One leucine, on a helix of human spartin, is touched by all three binding loops (CDRs) of our starting nanobody.

Spartin target: GSSGSSGEPAEIKIIREAYKKAFLFVNKGLNTDELGQKEEAKNYYKQGIGHLLRGISISSKESEHTGPGWESARQMQQKMKETLQNVRTRLEILEKGLATSLQNDLQEVPSGPSSG

Starting binder: QVQLQESGGGLVQPGGSLRLSCAASGFTSLIYVMGWFRQAPGKEREFVAASLSIRAITNYADSVKGRFTISTDNAKNTVYLQMNSLNSGDTAVYYCAAGRSYDTGTLTLGTVDYWGQGTQVTVSS

Predicted starting complex, target first:
Amino acid sequence: GSSGSSGEPAEIKIIREAYKKAFLFVNKGLNTDELGQKEEAKNYYKQGIGHLLRGISISSKESEHTGPGWESARQMQQKMKETLQNVRTRLEILEKGLATSLQNDLQEVPSGPSSG
Amino acid sequence: QVQLQESGGGLVQPGGSLRLSCAASGFTSLIYVMGWFRQAPGKEREFVAASLSIRAITNYADSVKGRFTISTDNAKNTVYLQMNSLNSGDTAVYYCAAGRSYDTGTLTLGTVDYWGQGTQVTVSS
């Protein structure tokens, strides 16, 4: 059978998986946010944040982890850190109801169900 | 209604700099791929730069790499193009553009949803 002796540490695989899943969910959040689906967008962004945090939590210090695989993992982590900051900012705006142009339809109806 | 309004164009000498601005209204620039195209007389409109700021992605045409920088001020809903080391080949109408190509984080003519009116940049001695 195959083995982890292919040269890639398990931590790098975890970072890469977290990277892929984080951006899958962030992209789903972007799509639903653009459509004005506020609650679905918030849910997807929260799922994206979970994967961003998981990927960032893996230690990748240069003093302990060398080689091109770790350099690539650190680059992924830097992108995840920047994305996390931006997604949290957008989530806060959505939670406060400040995204008026994307949320106009939500203001036509009282908080009860209506046409939907 | 979605609107994109460019500003900052003008006449500049070779080697000079300009900063273009594009104010967006009717949507938030944070969740769109924002970018710039340009069109010189007698030529097709061509890609210059794009940014998907929520994912920290930027893309540049080869002809402008190292000289132009795209950036975004999300609080002002505005995207910028800093253009340095300008030469006559940069003379064109510059158009702000927005789209939803989230997977690539860039723009093509076919993926642009909204265009601005354009601003003229002229590089001459």

That residue is the target's Leu30. Numbering runs sequentially along each chain, not by an antibody scheme. Every structure and binding effect here is computed, not measured. Swaps are always in the binder, and each design is compared with the baseline, the best so far.

## Design 1

Binder Leu30 touches target Arg90, Tyr32 and Ser53 hydrogen-bond to target Glu34 and Asn86, and Phe27 has no steady partner. Do Phe27→Gly, Leu30→Gly, Tyr32→Asp and Ser53→Arg make a better binder?

No, a far worse one is predicted, with no reliable placement. Glycines may loosen CDR1, and aspartate may repel Glu34.

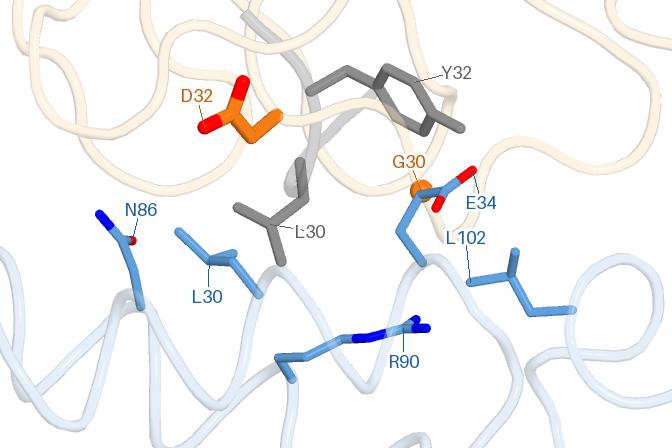
Leu30→Gly and Tyr32→Asp overlaid on the baseline pose near target Glu34 and Arg90, with old side chains gray, new ones orange and target residues blue. The close-ups each come from a single predicted structure, whose polar contacts are dashed; a bond that most other predictions lack is treated as absent in the text.

## Design 2

Binder Ile31, Leu52 and Ile54 surround target Leu30, while Asp103 hydrogen-bonds to target Asn27. How would you rate Ile31→Leu, Leu52→Asn, Ile54→Tyr and Asp103→Tyr for affinity?

Strongly negative, the prediction says. No convincing complex emerges, perhaps because polar groups intrude on a greasy patch.

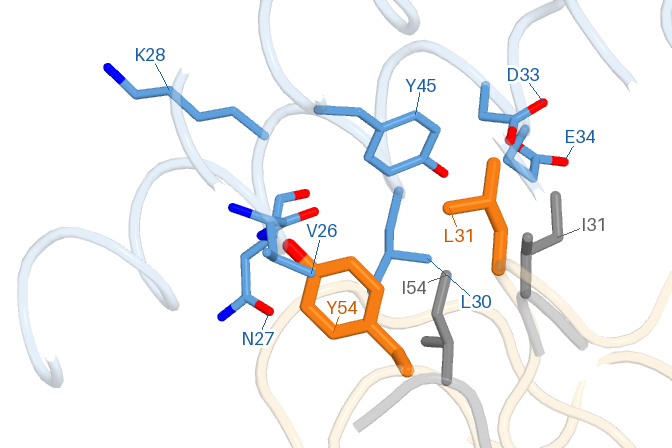
Ile54→Tyr and Ile31→Leu overlaid on the baseline pose near target Leu30 and Asp33.

## Design 3

Binder Leu30 rests against target Arg90, and Ile54 against target Leu30, Asn86 and Val87. Imagine Leu30→Trp with Ile54→Phe: how would affinity compare?

It is predicted to be much lower. The binder's position becomes uncertain, leaving no contacts to explain why.

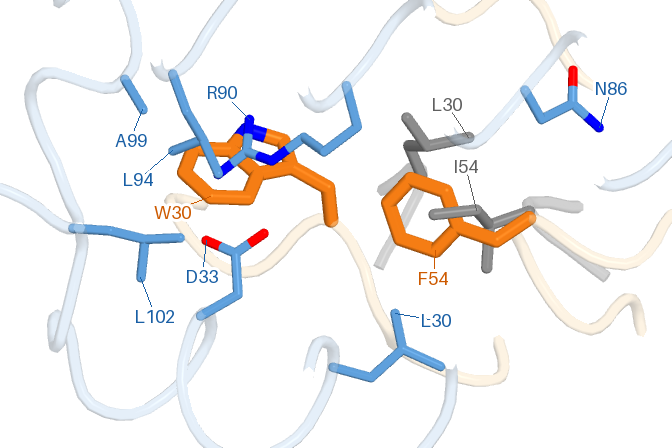
Ile54→Phe and Leu30→Trp overlaid on the baseline pose near target Leu30 and Arg90.

## Design 4

Binder Leu30, Tyr32 and Ile54 meet target Arg90, Glu34 and Val87 respectively, and Tyr102 covers target Leu30 and Asn31. Do Leu30→Arg, Tyr32→Val, Ile54→Met and Tyr102→Trp improve binding?

No, predicted binding is much worse, without a trustworthy pose. Arginine may repel Arg90, and valine cannot replace tyrosine's hydrogen bond.

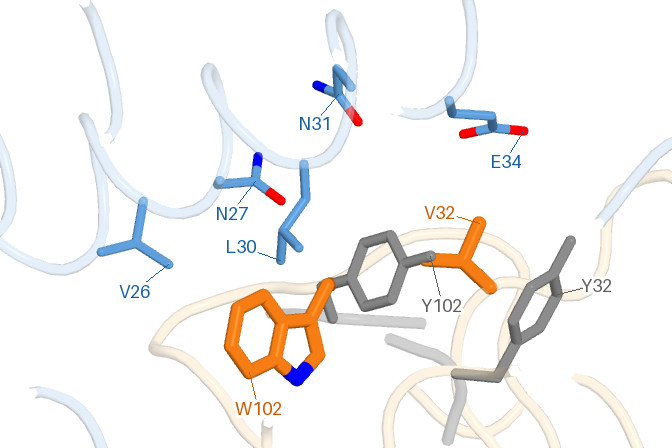
Tyr102→Trp and Tyr32→Val near target Leu30, Asn31 and Glu34.

## Design 5

Binder Tyr32 hydrogen-bonds to target Glu34, and Ser53 makes a backbone hydrogen bond with target Asn86. Are Tyr32→Phe and Ser53→Thr positive, negative or neutral?

Sharply negative, by prediction, with no settled pose. The missing tyrosine hydroxyl may matter, or threonine's branch may crowd CDR2.

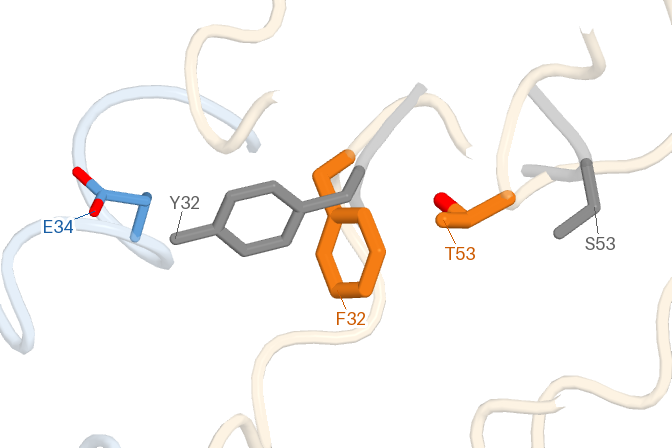
Tyr32→Phe and Ser53→Thr overlaid on the baseline pose near target Glu34.

## Design 6

Binder Leu30 touches only target Arg90, and Tyr114 in CDR3 has no lasting contact. What happens to affinity with Leu30→Trp and Tyr114→Ser?

Predicted affinity rises, and this becomes the baseline. Trp30 spreads across target Asn86, Thr89, Arg90 and Ile93, while Ser114 stays uninvolved. The broad ring plausibly helps by covering more helix, though neither swap is tested alone.

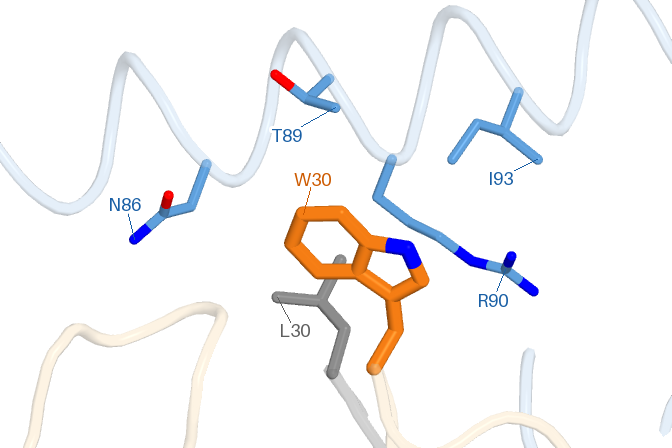
Leu30→Trp against target Asn86, Thr89, Arg90 and Ile93.

## Design 7

Binder Ile31 and Ile54 flank target Leu30, Arg55 hydrogen-bonds to target Asn27, and Asp103 grazes it. Do Ile31→Leu, Ile54→Phe, Arg55→Leu and Asp103→Arg make a better binder?

No, a worse one is predicted. In a shifted pose, Phe54 adds target Val26, but Leu31 and Arg103 only skim the surface. Position 55 loses its bond to Asn27 and binder Tyr32 its bond to target Glu34, which may outweigh the gain.

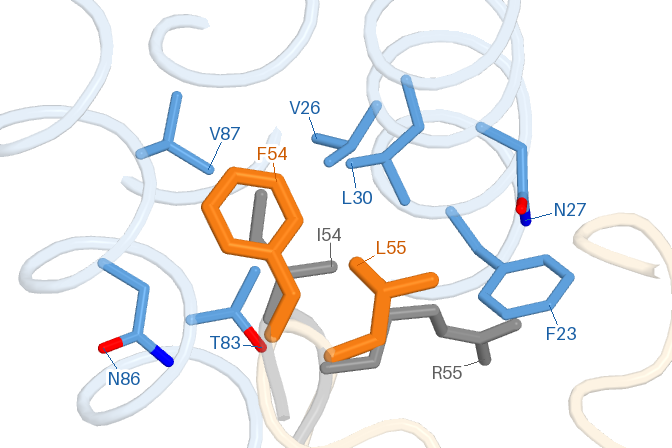
Ile54→Phe and Arg55→Leu near target Phe23, Val26, Asn27 and Leu30.

## Design 8

Binder Trp30 lies along the helix bearing target Arg90, and Arg55 contacts target Phe23, Val26, Asn27 and Thr83. How do Trp30→Phe and Arg55→Gly rate?

Heavily negative for predicted affinity. No dependable pose remains, plausibly because two large contact surfaces shrink together.

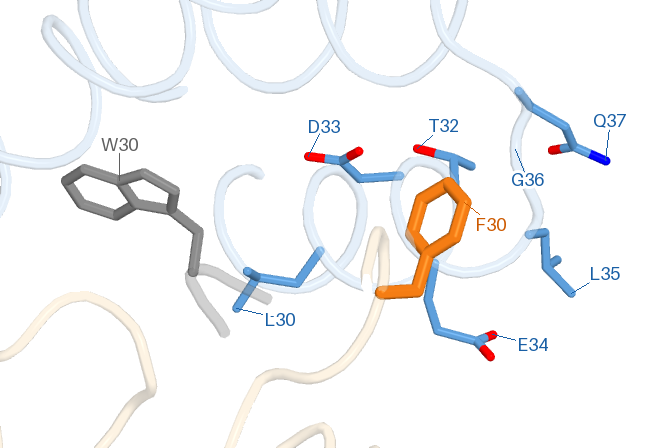
Trp30→Phe overlaid on the baseline pose, with target Leu30, Asp33 and Glu34.

## Design 9

Binder Ile31 touches target Leu30, Asp33 and Glu34, and Ile54 nestles among target Leu30, Tyr45, Asn86, Val87 and Arg90. Phe27 and Ile57 lack steady partners. Picture Phe27→Thr, Ile31→Arg, Ile54→Phe and Ile57→Leu: where does affinity go?

Up, in the prediction, giving a new baseline. The pose shifts, and Arg31 forms salt bridges with target Asp33, Asp105 and Glu108, despite nearby Arg90. Phe54 reaches target Val26, Leu57 meets Lys79, and Thr27 brushes Glu34 and Leu102.

Phe54 also appears in designs 3 and 7, so context seems to matter. Charge pairing may supply the difference, even as binder Tyr32 and Ser53 lose their hydrogen bonds.

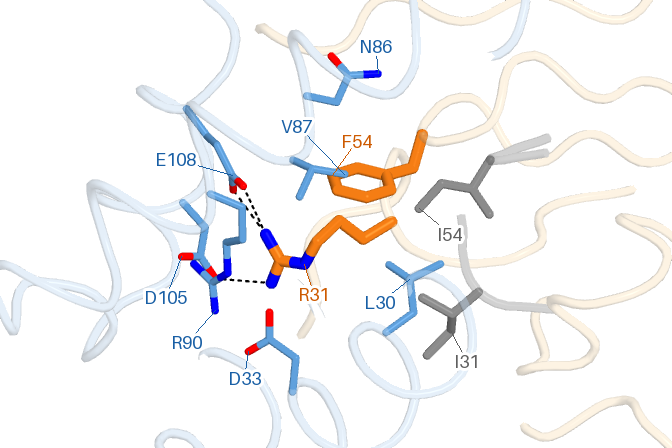
Ile54→Phe and Ile31→Arg with target Leu30, Asp33, Asp105 and Glu108.

## Design 10

Binder Thr28 hydrogen-bonds to target Asp105, Trp30 touches target Asn86, Glu108 and Val109, Leu52 grazes target Leu30, and Val112 has no steady partner. Do Thr28→Asp, Trp30→Phe, Leu52→Asn and Val112→Pro help?

No, predicted binding falls steeply, and the placement is unreliable. Aspartate facing Asp105 is one suspect, and the smaller ring another.

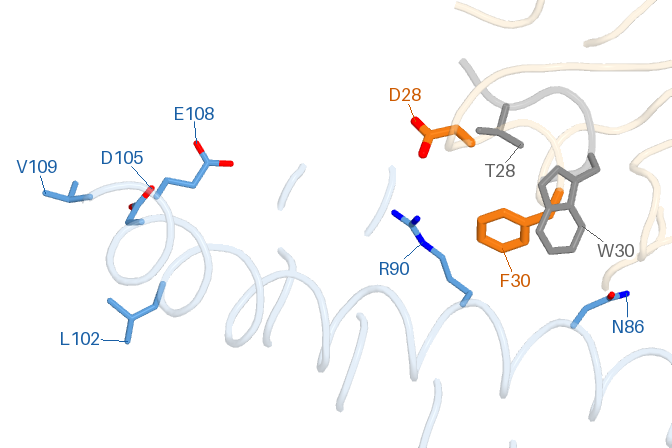
Trp30→Phe and Thr28→Asp near target Asn86, Asp105 and Glu108.

## Design 11

Binder Arg100 leans on target Glu34, and Tyr102 on target Asn27, Leu30 and Asn31. How would you score Arg100→Gly with Tyr102→Arg?

As strongly negative for predicted affinity. The binder docks differently, with Gly100 out of contact. Arg102 bonds to Asn31 and pairs with Glu34, but apparently that cannot repay the lost side chains.

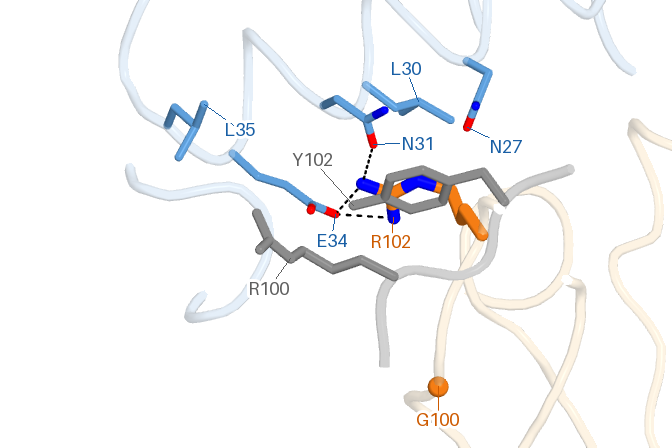
Tyr102→Arg and Arg100→Gly near target Leu30, Asn31 and Glu34.

## Design 12

Binder Arg55 touches target Phe23 and hydrogen-bonds to Asn27, which binder Tyr102 also covers. With Arg55→Leu and Tyr102→Arg, how does affinity compare?

It is modelled as lower. Leu55 touches target Phe23 and Val26, and Arg102 bonds to Asn27, Asn31 and Glu34. Yet the pose shifts and binder Trp30 leaves target Asn86 and Glu108, so local gains may cost contacts elsewhere.

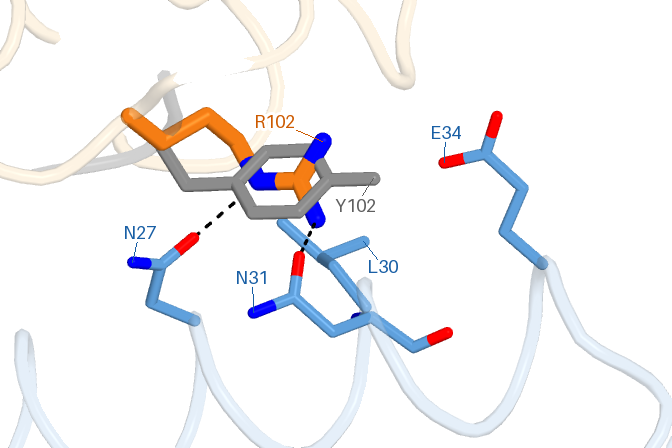
Tyr102→Arg with target Asn27, Leu30, Asn31 and Glu34.

## Design 13

Binder Arg31 holds the target's acidic cluster, Ser53 brushes target Asn86, and Arg55 and Tyr102 meet target Asn27. Do Arg31→His, Ser53→Tyr, Arg55→Leu and Tyr102→Arg make a better binder?

No, a much worse one is expected. Tyr53 bonds to Asn86, but in the shifted pose His31 touches only target Leu102. Losing the salt bridges to that cluster may explain the deeper fall than in design 12.

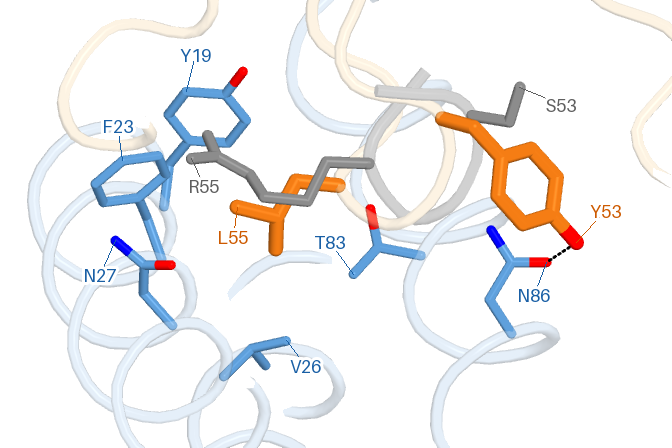
Arg55→Leu and Ser53→Tyr near target Phe23, Val26 and Asn86.

## Design 14

Binder Thr28 hydrogen-bonds to target Asp105, and Arg100 lies against target Glu34. Are Thr28→Ala and Arg100→Phe positive, negative or neutral?

Very negative, by prediction, with no credible pose. Both swaps put nonpolar groups beside target acids, probably a poor match.

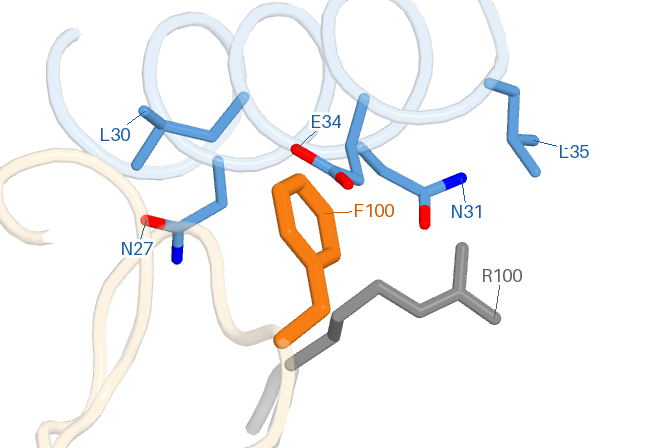
Arg100→Phe overlaid on the baseline pose near target Asn31 and Glu34.

## Design 15

Binder Thr27 lightly touches target Glu34 and Leu102, and Ser53 grazes target Asn86. Suppose we make Thr27→Glu and Ser53→Ala: what becomes of affinity?

The predicted drop is large. Ala53 gains a backbone bond to Asn86, but Glu27 finds no partner, and the shifted pose pulls binder Trp30 off target Asn86, Glu108 and Val109. Repulsion from Glu34 is possible, though the contacts don't establish it.

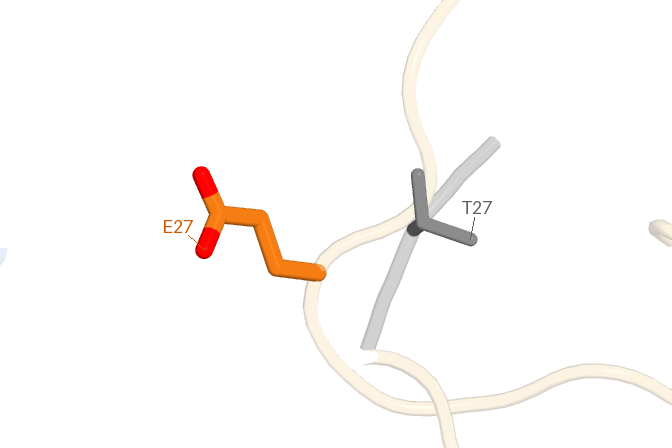
Thr27→Glu, with the old binder laid onto the new pose and no target residue close enough to draw.

## Design 16

Binder Leu57 touches target Lys79, and Tyr102 spans target Asn27, Leu30 and Asn31. Do Leu57→Phe and Tyr102→Ser improve the binder?

No, it is predicted to be far worse, and its position is unresolved. Serine is probably too short to cover that surface.

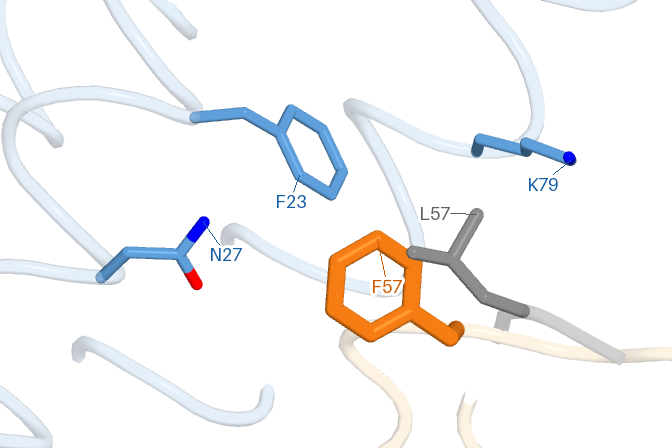
Leu57→Phe near target Phe23, Asn27 and Lys79.

## Design 17

Binder Thr27 skims target Glu34 and Leu102, while Leu109 in CDR3 makes no steady contact. How do Thr27→Val and Leu109→Pro rate?

Positive for predicted affinity, so the baseline changes. Val27 only grazes Leu102, and Pro109 has no partner. Elsewhere, binder Trp30 hydrogen-bonds to target Asn86 and regains Arg90, and Phe54 reaches target Tyr45, though contacts with target Glu108 disappear. The benefit looks indirect, perhaps through loop shape.

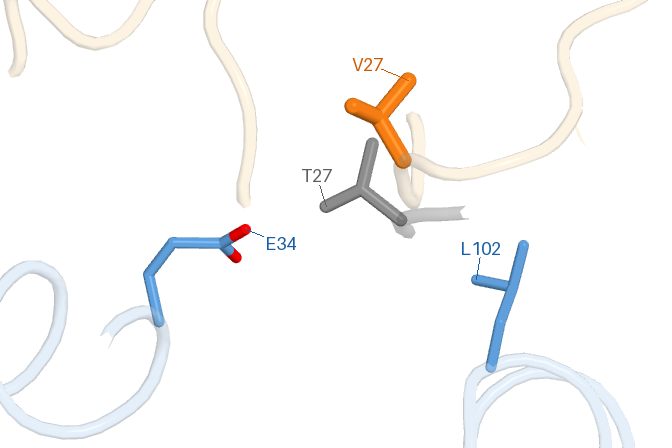
Thr27→Val near target Glu34 and Leu102.

## Design 18

Binder Tyr32 rests on target Glu34, and Tyr102 on target Asn27, Leu30 and Asn31. Imagine Tyr32→His with Tyr102→Phe: how would affinity compare?

It is computed to be far lower. His32 loses contact, Phe102 trades both asparagines for Glu34, and binder Trp30 slips off target Asn86 and Thr89. Binder Arg100 gains a salt bridge to Glu34, but the tyrosines seem to hold the pose better.

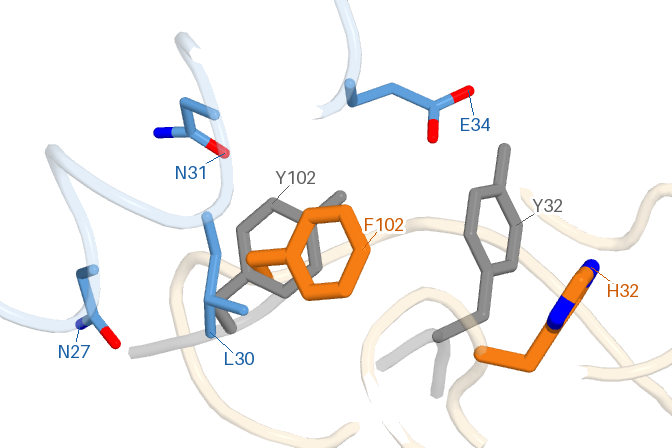
Tyr102→Phe and Tyr32→His near target Asn27, Leu30, Asn31 and Glu34.

## What spartin asks of a binder

Design 17 is the best overall, with a confidently modelled interface and far better predicted binding than the start. It carries Phe27→Val, Leu30→Trp, Ile31→Arg, Ile54→Phe, Ile57→Leu, Leu109→Pro and Tyr114→Ser.

Final binder: QVQLQESGGGLVQPGGSLRLSCAASGVTSWRYVMGWFRQAPGKEREFVAASLSFRALTNYADSVKGRFTISTDNAKNTVYLQMNSLNSGDTAVYYCAAGRSYDTGTLTPGTVDSWGQGTQVTVSS

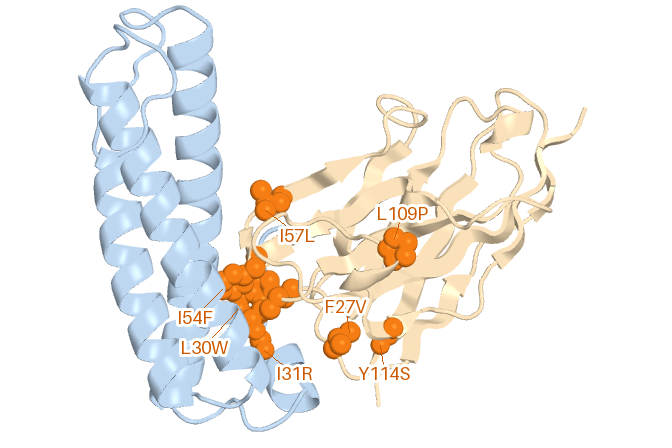
The final complex, target pale blue and binder pale orange, with side chains that differ from the start as orange spheres.

Since swaps always come in groups, each preference is an inference. The predictions favor a hydrophobic residue at binder position 54, here phenylalanine, among target Val26, Leu30, Tyr45 and Val87. They favor a broad tryptophan at 30 against target Asn86, Thr89 and Arg90, and a positive arginine at 31 for target Asp33 and Asp105.

Around that core, they favor keeping binder Arg55, whose long chain crosses target Phe23 and Val26 to bond with Asn27, along with Tyr32 against target Glu34 and Tyr102 over target Asn27, Leu30 and Asn31. They disfavor acids in CDR1 near the target's acids, shrinking the large contact residues, and gaining a salt bridge at the cost of the surrounding fit.